The starting design is a nanobody that sits against the strands of a putative lumazine-binding protein from Alphaproteobacteria. Every structure and outcome described here is computed, and none has been measured.

Target sequence: MGDASERAAIEAVVGDYLEGMIYGQPERLERSMHPQCMQAGHYNGQYEFFDRDTFIRSLANEKMLSPGSQYNSEIISIDITGDVAVVKVEDDCFGTSFTDYLTLIKHDDRWQIVMKAFFDHANALFDSNK

Starting nanobody: QVQLVESGGALVQPGGSLRLSCAASGFTFSSYNMRWYRQAPGKEREWVAAIRYRFSITTYEDSVKGRFTISRDDARNTVYLQMNSLKPEDTAVYYCAAREANVISYVRDPDSYAHWGQGTQVTVSS

A model of the two together, with the target as the first chain:
């Protein structure tokens, strides 16, 4: 486990990512996500495998909350080994709930997200109705 | 004013079961994520389980996964913790918590913005 300062730095990066997504603030996504960051998962029944800039552009298709509005997101685990970390987040966004697995790397004294894999919990509700 | 009242704590033998309840009032329960924590003597309070209001998504600390089940009844403003296959290391005061939803929080760090109940004692012992 890294020290409390590494965890705090990772939490700040995850905060920029979450609020950048929820409030539609691309500058916060650009500083929290590595330029070559990829994300993958299933959303609205569609498989997605986007680079960062494609993800940022896709936010134009979503309803954004006003900055300062309440949101419900929780970090479930932070696992740090040296300059690598994995964070599990439960977040409410876009009328649904996601579980995100975020992989972060520290480079030049800066943590950034390099990969996101996500699960849209609307899919589980749909599956339970079979 | 937010109130959380835990109940159901008892003395039980190893391998036994208990169901804890937490009755909530003073907020819109159906819009809140709820959590259980526990604190053993001489130890820090630790996270046990969480349940989110949307889709009732549940998460568990590894040491209780498969043995404990968190659930909620929004009509009764109550969260439950069903504890099976109890072990002596499960002995603790169990706390229900409700978390304000306008900042990100880490479940393993007891949140200064969380509302807490008074706790209910669970003892798994000879």
């Amino acid at each position: 486990m890294g020290d409390a300062s590494e965890r705090a730095a990772i939490e700040a990066v995850v905060g920029d990512y979450l609020e950048g997504m929820i409030y539609g603030q691309p500058e916060r996504l650009e500083r929290s996500m590595h330029p070559q960051c990829m994300q993958a998962g299933h959303y609205n029944g569609q498989y997605e495998f986007f680079d960062r800039d494609t993800f940022i552009r896709s936010l134009a298709n979503e309803k954004m909350l006003s900055p300062g509005s309440q949101y419900n997101s929780e970090i479930i685990s932070i696992d740090i080994t040296g300059d690598v970390a994995v964070v599990k987040v439960e977040d409410d966004c876009f009328g649904t709930s996601f579980t995100d697995y975020l992989t972060l790397i520290k480079h030049d004294d800066r943590w950034q997200i390099v990969m996101k894999a996500f699960f849209d919990h609307a899919n589980a509700l749909f599956d339970s109705n079979k | 004013q937010v109130q959380l009242v835990e109940s159901g704590g008892a003395l039980v033998q190893p391998g036994g079961s208990l169901r804890l309840s937490c009755a909530a009032s003073g907020f819109t329960f159906s819009s809140y994520n709820m959590r259980w924590y526990r604190q053993a003597p001489g130890k820090e309070r630790e996270w046990v389980a969480a349940i989110r209001y949307r889709f009732s998504i549940t998460t568990y600390e590894d040491s209780v996964k498969g043995r404990f089940t968190i659930s909620r009844d929004d009509a009764r403003n109550t969260v439950y913790l069903q504890m099976n296959s109890l072990k002596p290391e499960d002995t603790a005061v169990y706390y229900c918590a409700a978390r304000e939803a306008n900042v990100i929080s880490y479940v393993r760090d007891p949140d200064s913005y969380a509302h807490w109940g008074q706790g209910t004692q669970v003892t798994v012992s000879s």

Residues are numbered sequentially along each chain, not by an antibody scheme. The binder's CDR3 loop runs beside the target strand containing Ile75 and hydrogen-bonds to its backbone. Binder Arg35 and Arg52 form salt bridges with an acidic patch, target Glu74 and Asp92, while Phe55 in CDR2 rests near the target's His121. Each candidate is made from the best design so far and compared with it, and every substitution is in the binder.

What happens if we change Arg35 to Tyr and Arg52 to Gly?

Prediction: The candidate ranks far worse, and no reliable pose emerges. Both arginines pair with target Glu74 in the starting design, and Arg52 also reaches target Asp92. Removing their positive charges probably leaves the acidic patch without partners.

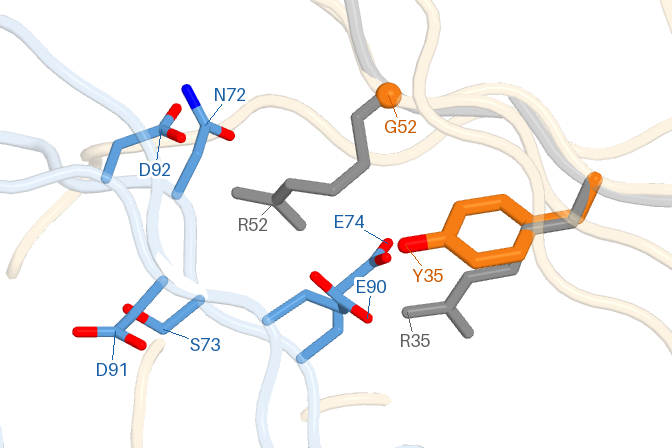
Arg35 to Tyr and Arg52 to Gly, overlaid on the earlier pose near target Glu74 and Asp92, with old side chains gray, new ones orange and target residues blue. The close-ups each come from a single predicted structure, whose polar contacts are dashed; only those that persist from model to model count as bonds in the text.

How about Phe55 to Gln with Val107 to Gly?

Prediction: The calculation strongly disfavors this pair and cannot place the binder with confidence. Phe55 ordinarily lies against target Thr96, Ser97 and His121, while Val107 touches target Ile76 and pairs with the Ile75 backbone. Lost hydrophobic surface and a floppier CDR3 are both plausible causes.

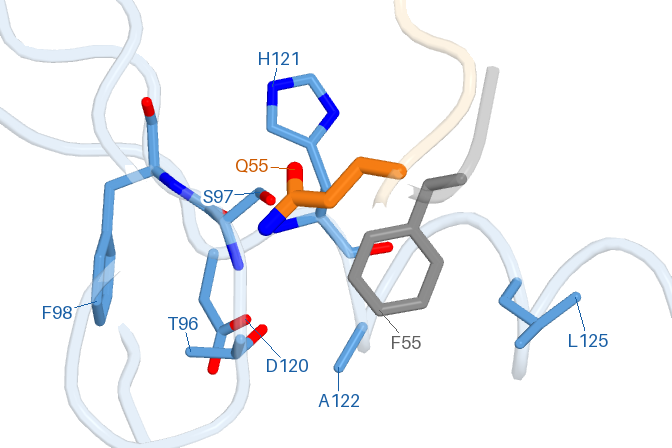
Phe55 to Gln, overlaid on the earlier pose near target Thr96, Ser97 and His121.

What follows from Phe55 to Tyr and Ser105 to Asp?

Prediction: The rank is essentially unchanged, so the starting design stays. Tyr55 leaves target His121, Ala122 and Leu125 but hydrogen-bonds to the target's Gly95 backbone. Asp105 preserves the backbone bond to target Ile75, though its charge sits near the similarly negative Glu74. Gains and losses may cancel.

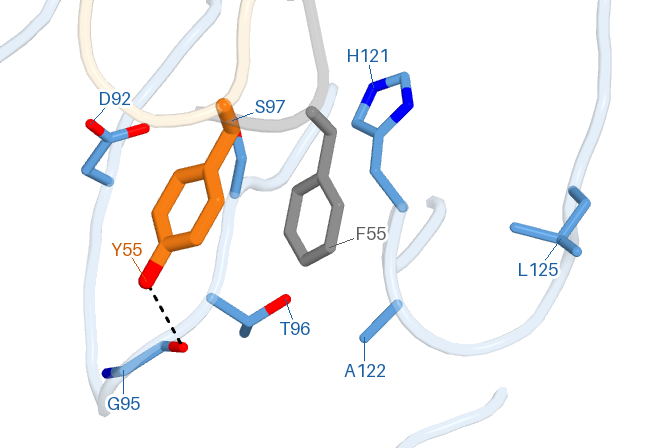
Phe55 to Tyr, with target Asp92, Gly95 and His121.

Suppose we change Arg99 to Lys and Val107 to Ile, both in CDR3?

Prediction: This candidate is far superior by the score and becomes the best design so far. Where Arg99 only grazes the target, Lys99 lies against its Asn72 and Glu74. Ile107 keeps valine's contacts and also reaches target Glu74. A closer fit along the strand may outweigh the loss of binder Arg52's salt bridge to Glu74, but neither substitution can be credited alone.

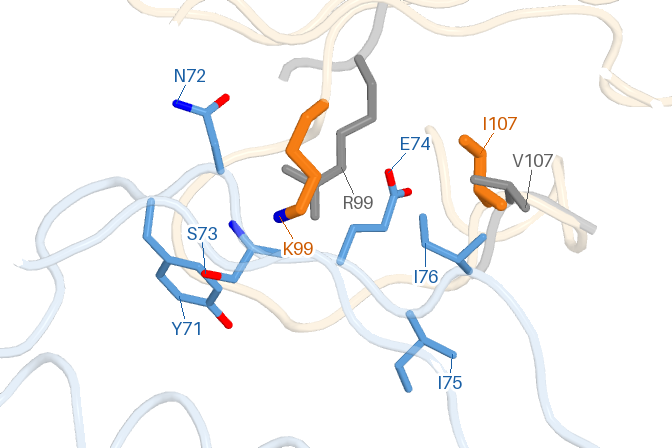
Arg99 to Lys and Val107 to Ile, along target Tyr71 through Ile76.

What do larger CDR2 side chains do, with Phe55 to Trp and Ile57 to Tyr?

Prediction: The predicted effect is strongly negative. Trp55 retains target His121 and Ala122 but loses Ser97 and Leu125, while Tyr57 adds target Glu90 to the existing His121 contact. The bulkier rings may fit this surface poorly.

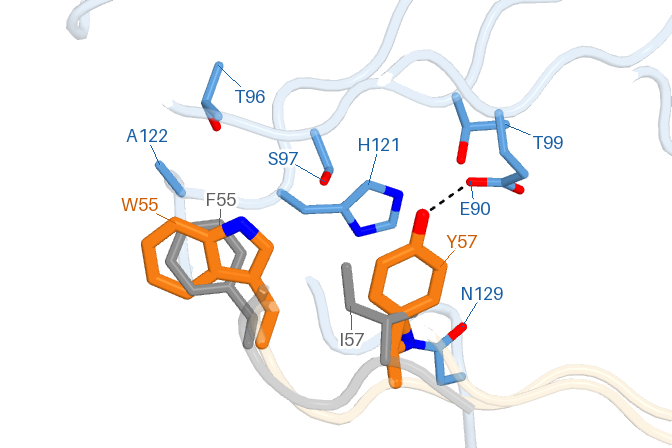
Phe55 to Trp and Ile57 to Tyr, near target Glu90, Ser97 and His121.

Where do Ile104 to His and Tyr106 to Ile leave us?

Prediction: The design ranks far worse, with no dependable docking arrangement. Ile104 normally nestles against target Gly15, Leu18 and Ile75, and Tyr106 spans target Arg7 and Ile75 through Ile78. Polar histidine probably suits the first, greasy site badly, and isoleucine offers less reach at the second.

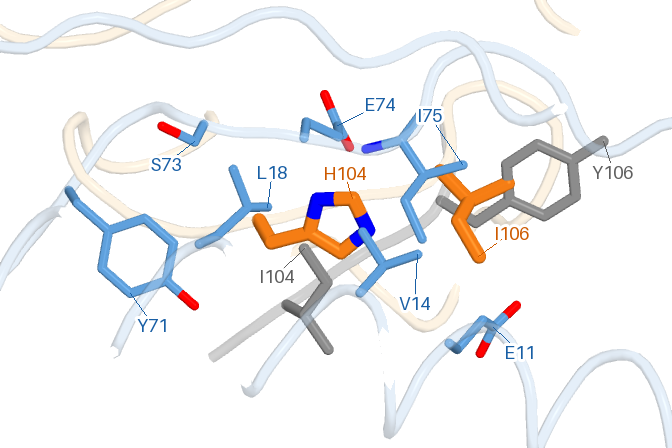
Ile104 to His and Tyr106 to Ile, overlaid on the earlier pose near target Leu18 and Ile75.

How do Arg52 to Lys and Asn102 to Ser fare?

Prediction: Together they are predicted to be very harmful. Lys52 keeps the salt bridge to target Asp92 but loses arginine's bonds to the target backbone at Asp91 and Phe98. Ser102 bonds to the backbone of target Ser69 and Tyr71, which asparagine only brushes. Charge alone may not replace arginine's branched array of hydrogen-bond donors.

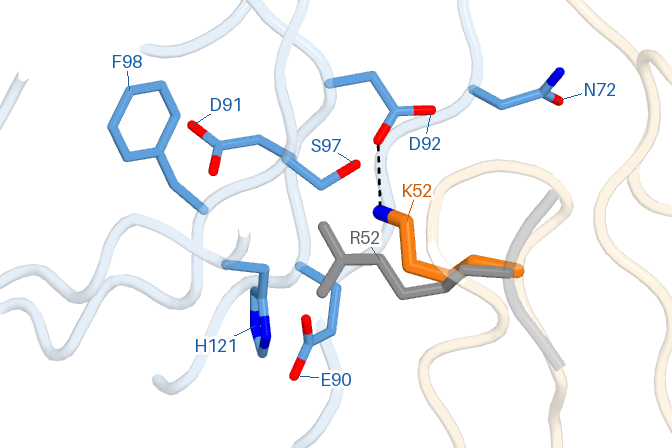
Arg52 to Lys, with target Asp91, Asp92 and Phe98.

What would you expect from Val103 to Tyr and Tyr106 to Thr?

Prediction: The result is far inferior by the score. Position 103 loses its backbone bond to target Tyr71. Thr106 finds a hydrogen bond to target Glu11 but surrenders the ring's broad contact with target Arg7 and the strand, probably a poor exchange.

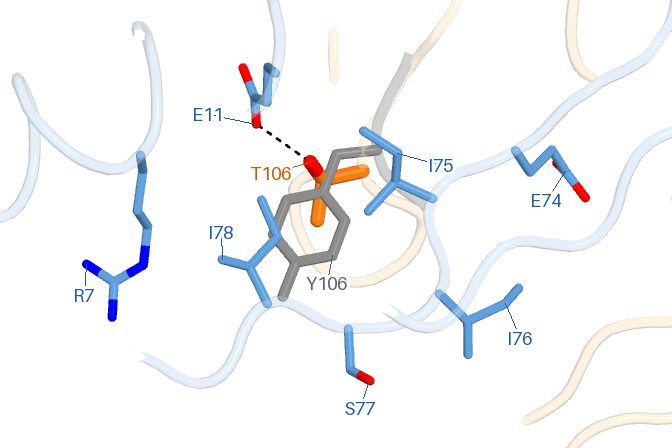
Tyr106 to Thr, among target Arg7, Glu11 and Ile75.

And Ile57 to Tyr alongside Val103 to Ile?

Prediction: This pair is heavily disfavored by the calculation. Tyr57 again adds contact with target Glu90, while Ile103 loses the backbone bond to target Tyr71. Both Tyr57 and enlargement at 103 have now recurred in large setbacks, although neither is tested alone.

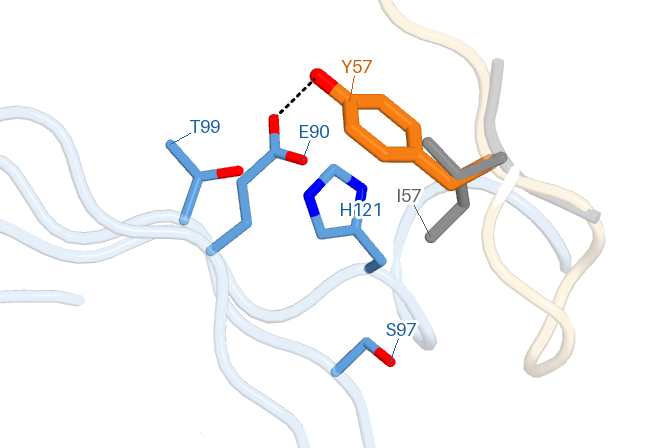
Ile57 to Tyr, beside target Glu90 and His121.

What comes of Arg52 to Leu with Ile104 to Gln?

Prediction: The candidate ranks much worse, and its placement is uncertain. Leucine cannot reproduce arginine's salt bridge to target Asp92, and glutamine brings an amide to the nonpolar site at target Leu18 and Ile75. Either mismatch could be responsible.

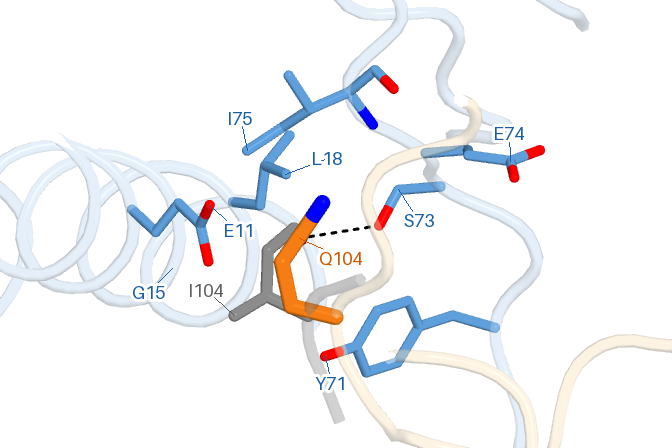
Ile104 to Gln, with target Gly15, Leu18 and Ile75.

What if we change Asn33 to Asp and Ala101 to Pro?

Prediction: The calculation favors this candidate, and both substitutions join the best design so far. Asp33 in CDR1 gives up asparagine's hydrogen bonds to target Asn72 and Asp92, while binder Arg52 and Tyr53 gain bonds to those residues, respectively. Pro101 touches target Gln70 just as alanine does. Proline may steady CDR3, but the contacts at the substituted positions do not explain the gain.

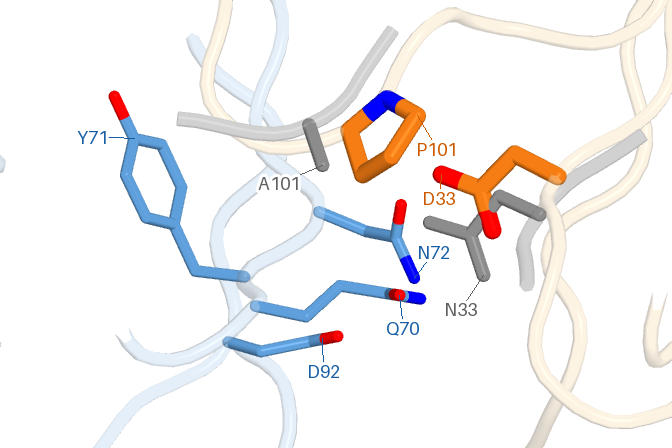
Asn33 to Asp and Ala101 to Pro, near target Gln70, Asn72 and Asp92.

How does the design respond to Asn102 to Lys and Tyr106 to Asn?

Prediction: It ranks worse. Lys102 extends to target Gly68 and Ser69 but keeps only part of the hydrogen bonding to target Tyr71. Asn106 bonds to target Glu11 and still touches Ile75, yet loses Arg7, Ile76 and Ser77. New polar contacts apparently do not repay these losses.

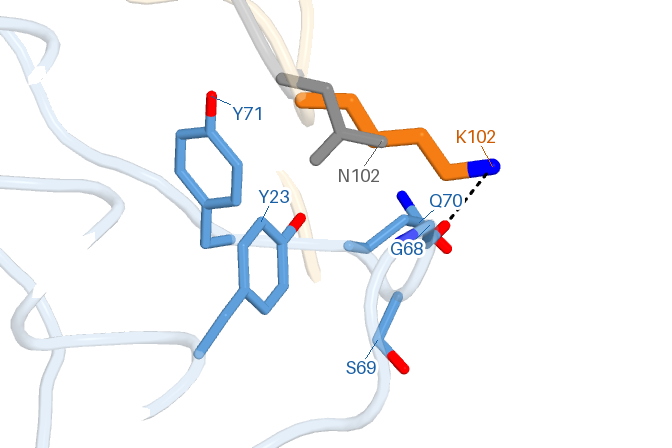
Asn102 to Lys, beside target Gly68 through Tyr71.

Suppose we restore two starting residues, with Lys99 to Arg and Pro101 to Ala?

Prediction: The predicted effect is sharply negative. Arg99 adds hydrogen bonds to target Tyr71 and Asn72, and Ala101 still meets target Gln70, but binder Tyr53 loses its hold on target Asp92. With binder Asp33 and Ile107 still present, this suggests that Lys99, Pro101 or both matter in their own right.

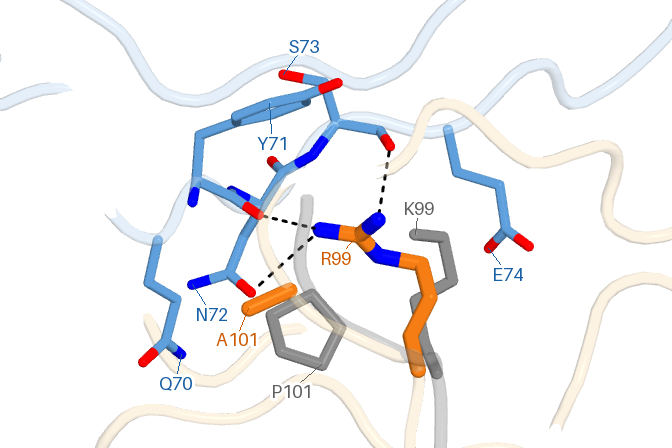
Lys99 to Arg and Pro101 to Ala, along target Gln70 through Glu74.

What about Asp33 to Leu and Asn102 to Thr?

Prediction: This combination is inferior by the score. Leu33 makes fuller contact with target Asn72, but Thr102 keeps only target Gln70, dropping asparagine's bonds to Tyr71. Binder Ser31, Arg52 and Tyr53 also lose hydrogen bonds, so a thinner polar network may be the cost.

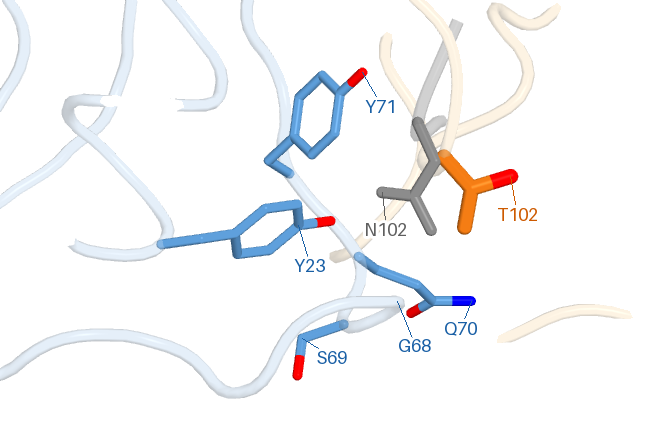
Asn102 to Thr, near target Gln70 and Tyr71.

Which way do Phe55 to Trp and Ser105 to Asn move the design?

Prediction: The pair is predicted to be harmful. Trp55 trades target Ser97 for Leu125. Asn105 maintains backbone pairing with target Ile75 but loses serine's hydrogen bond to target Glu74, which a short hydroxyl may be better placed to make.

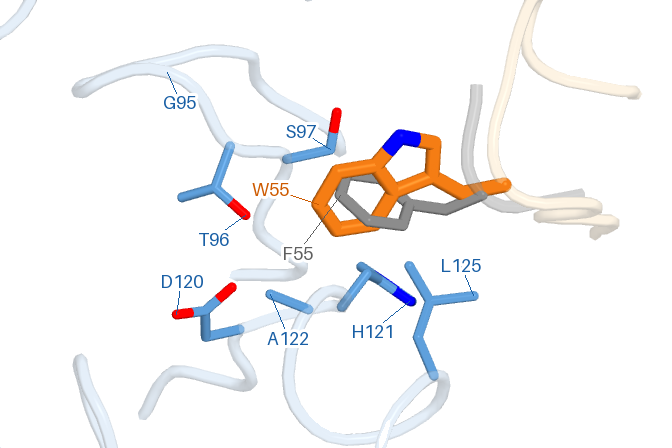
Phe55 to Trp, with target Ser97, His121 and Leu125.

What is the effect of Ser31 to Thr and Tyr106 to Phe?

Prediction: The calculation disfavors them. Thr31 keeps its backbone bond to target Asn72 and adds another to Gln70, while Phe106 touches the same target residues as tyrosine. Binder Tyr53 and Asn102 lose some contact, but the substituted positions offer no clear explanation.

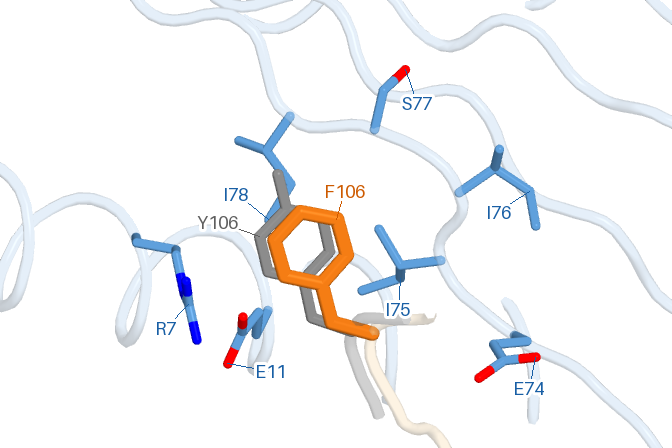
Tyr106 to Phe, near target Arg7 and Ile75 through Ser77.

How do Thr58 to Tyr and Ile107 to Asn compare?

Prediction: They rank far worse. Tyr58 reaches target Asn129 from a previously unengaged CDR2 position. Asn107, however, loses contact with target Glu74 and Ile76, along with the backbone bond to Ile75. A hydrophobic side chain here probably helps hold CDR3 against the strand.

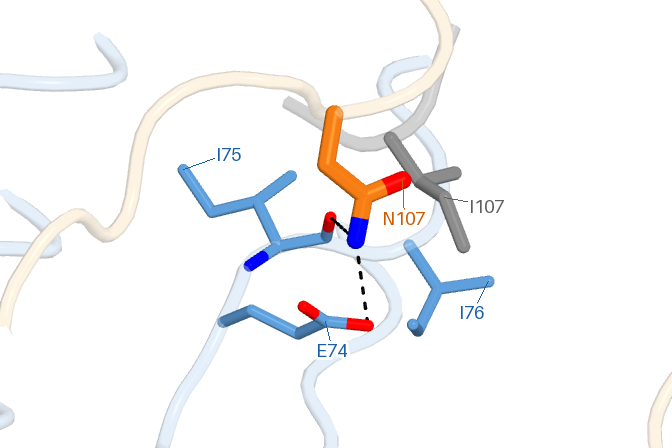
Ile107 to Asn, with target Glu74, Ile75 and Ile76.

What happens with Pro101 to Gly and Asn102 to Lys?

Prediction: The predicted effect is negative. Gly101 exchanges contact with target Gln70 for a backbone bond to target Tyr71, while Lys102 loses its position's bonds to Tyr71 and keeps only Gln70. Glycine's flexibility may let the loop settle less favorably.

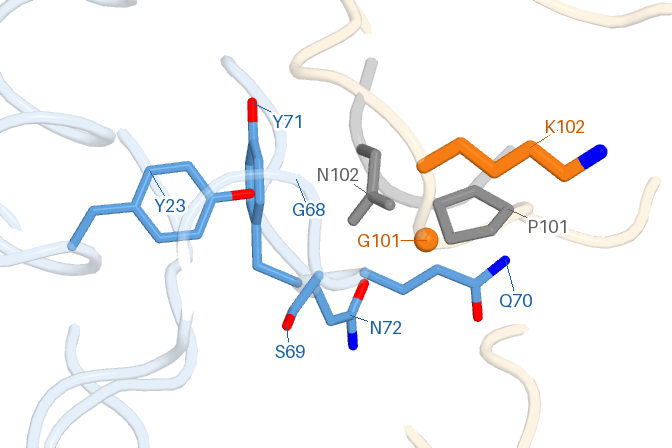
Pro101 to Gly and Asn102 to Lys, beside target Gln70 and Tyr71.

The best design overall carries Asn33 to Asp, Arg99 to Lys, Ala101 to Pro and Val107 to Ile. It ranks far better than the start, and its interface is predicted with moderate confidence.

Final sequence: QVQLVESGGALVQPGGSLRLSCAASGFTFSSYDMRWYRQAPGKEREWVAAIRYRFSITTYEDSVKGRFTISRDDARNTVYLQMNSLKPEDTAVYYCAAKEPNVISYIRDPDSYAHWGQGTQVTVSS

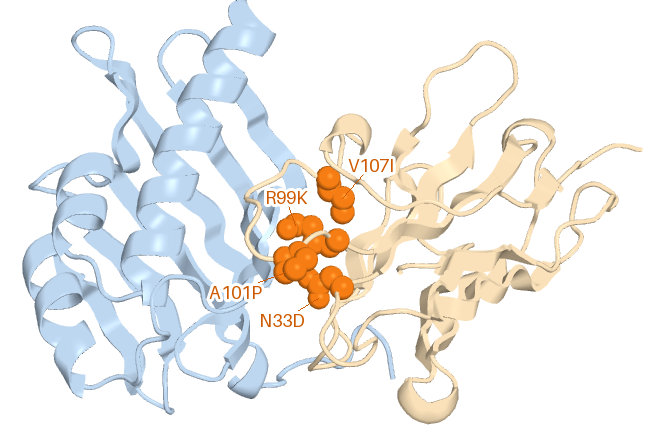
The whole final complex, with the target pale blue, the binder pale orange and side chains that differ from the start as orange spheres.

So what does this target want? The predictions favor a CDR3 whose backbone pairs with target Ile75, supported by hydrophobic binder residues: Ile104 against target Leu18, Tyr106 across target Arg7 and the strand, and Ile107 on target Ile76. Nearby, they favor binder Lys99 with Pro101, Asn102 bonding to target Tyr71, and Ser105 bonding to target Glu74. Binder Arg35 and Arg52 answer the acidic patch, and position 55 appears to suit a ring the size of phenylalanine or tyrosine.

The predictions argue against removing those arginines, making the hydrophobic CDR3 positions small or polar, and adding much bulk at binder positions 55, 57 or 103. Because the substitutions come in pairs, each single-position preference remains an inference. Across the candidates, an extra hydrogen bond seldom appears to compensate for disturbing the fit along the target's strand.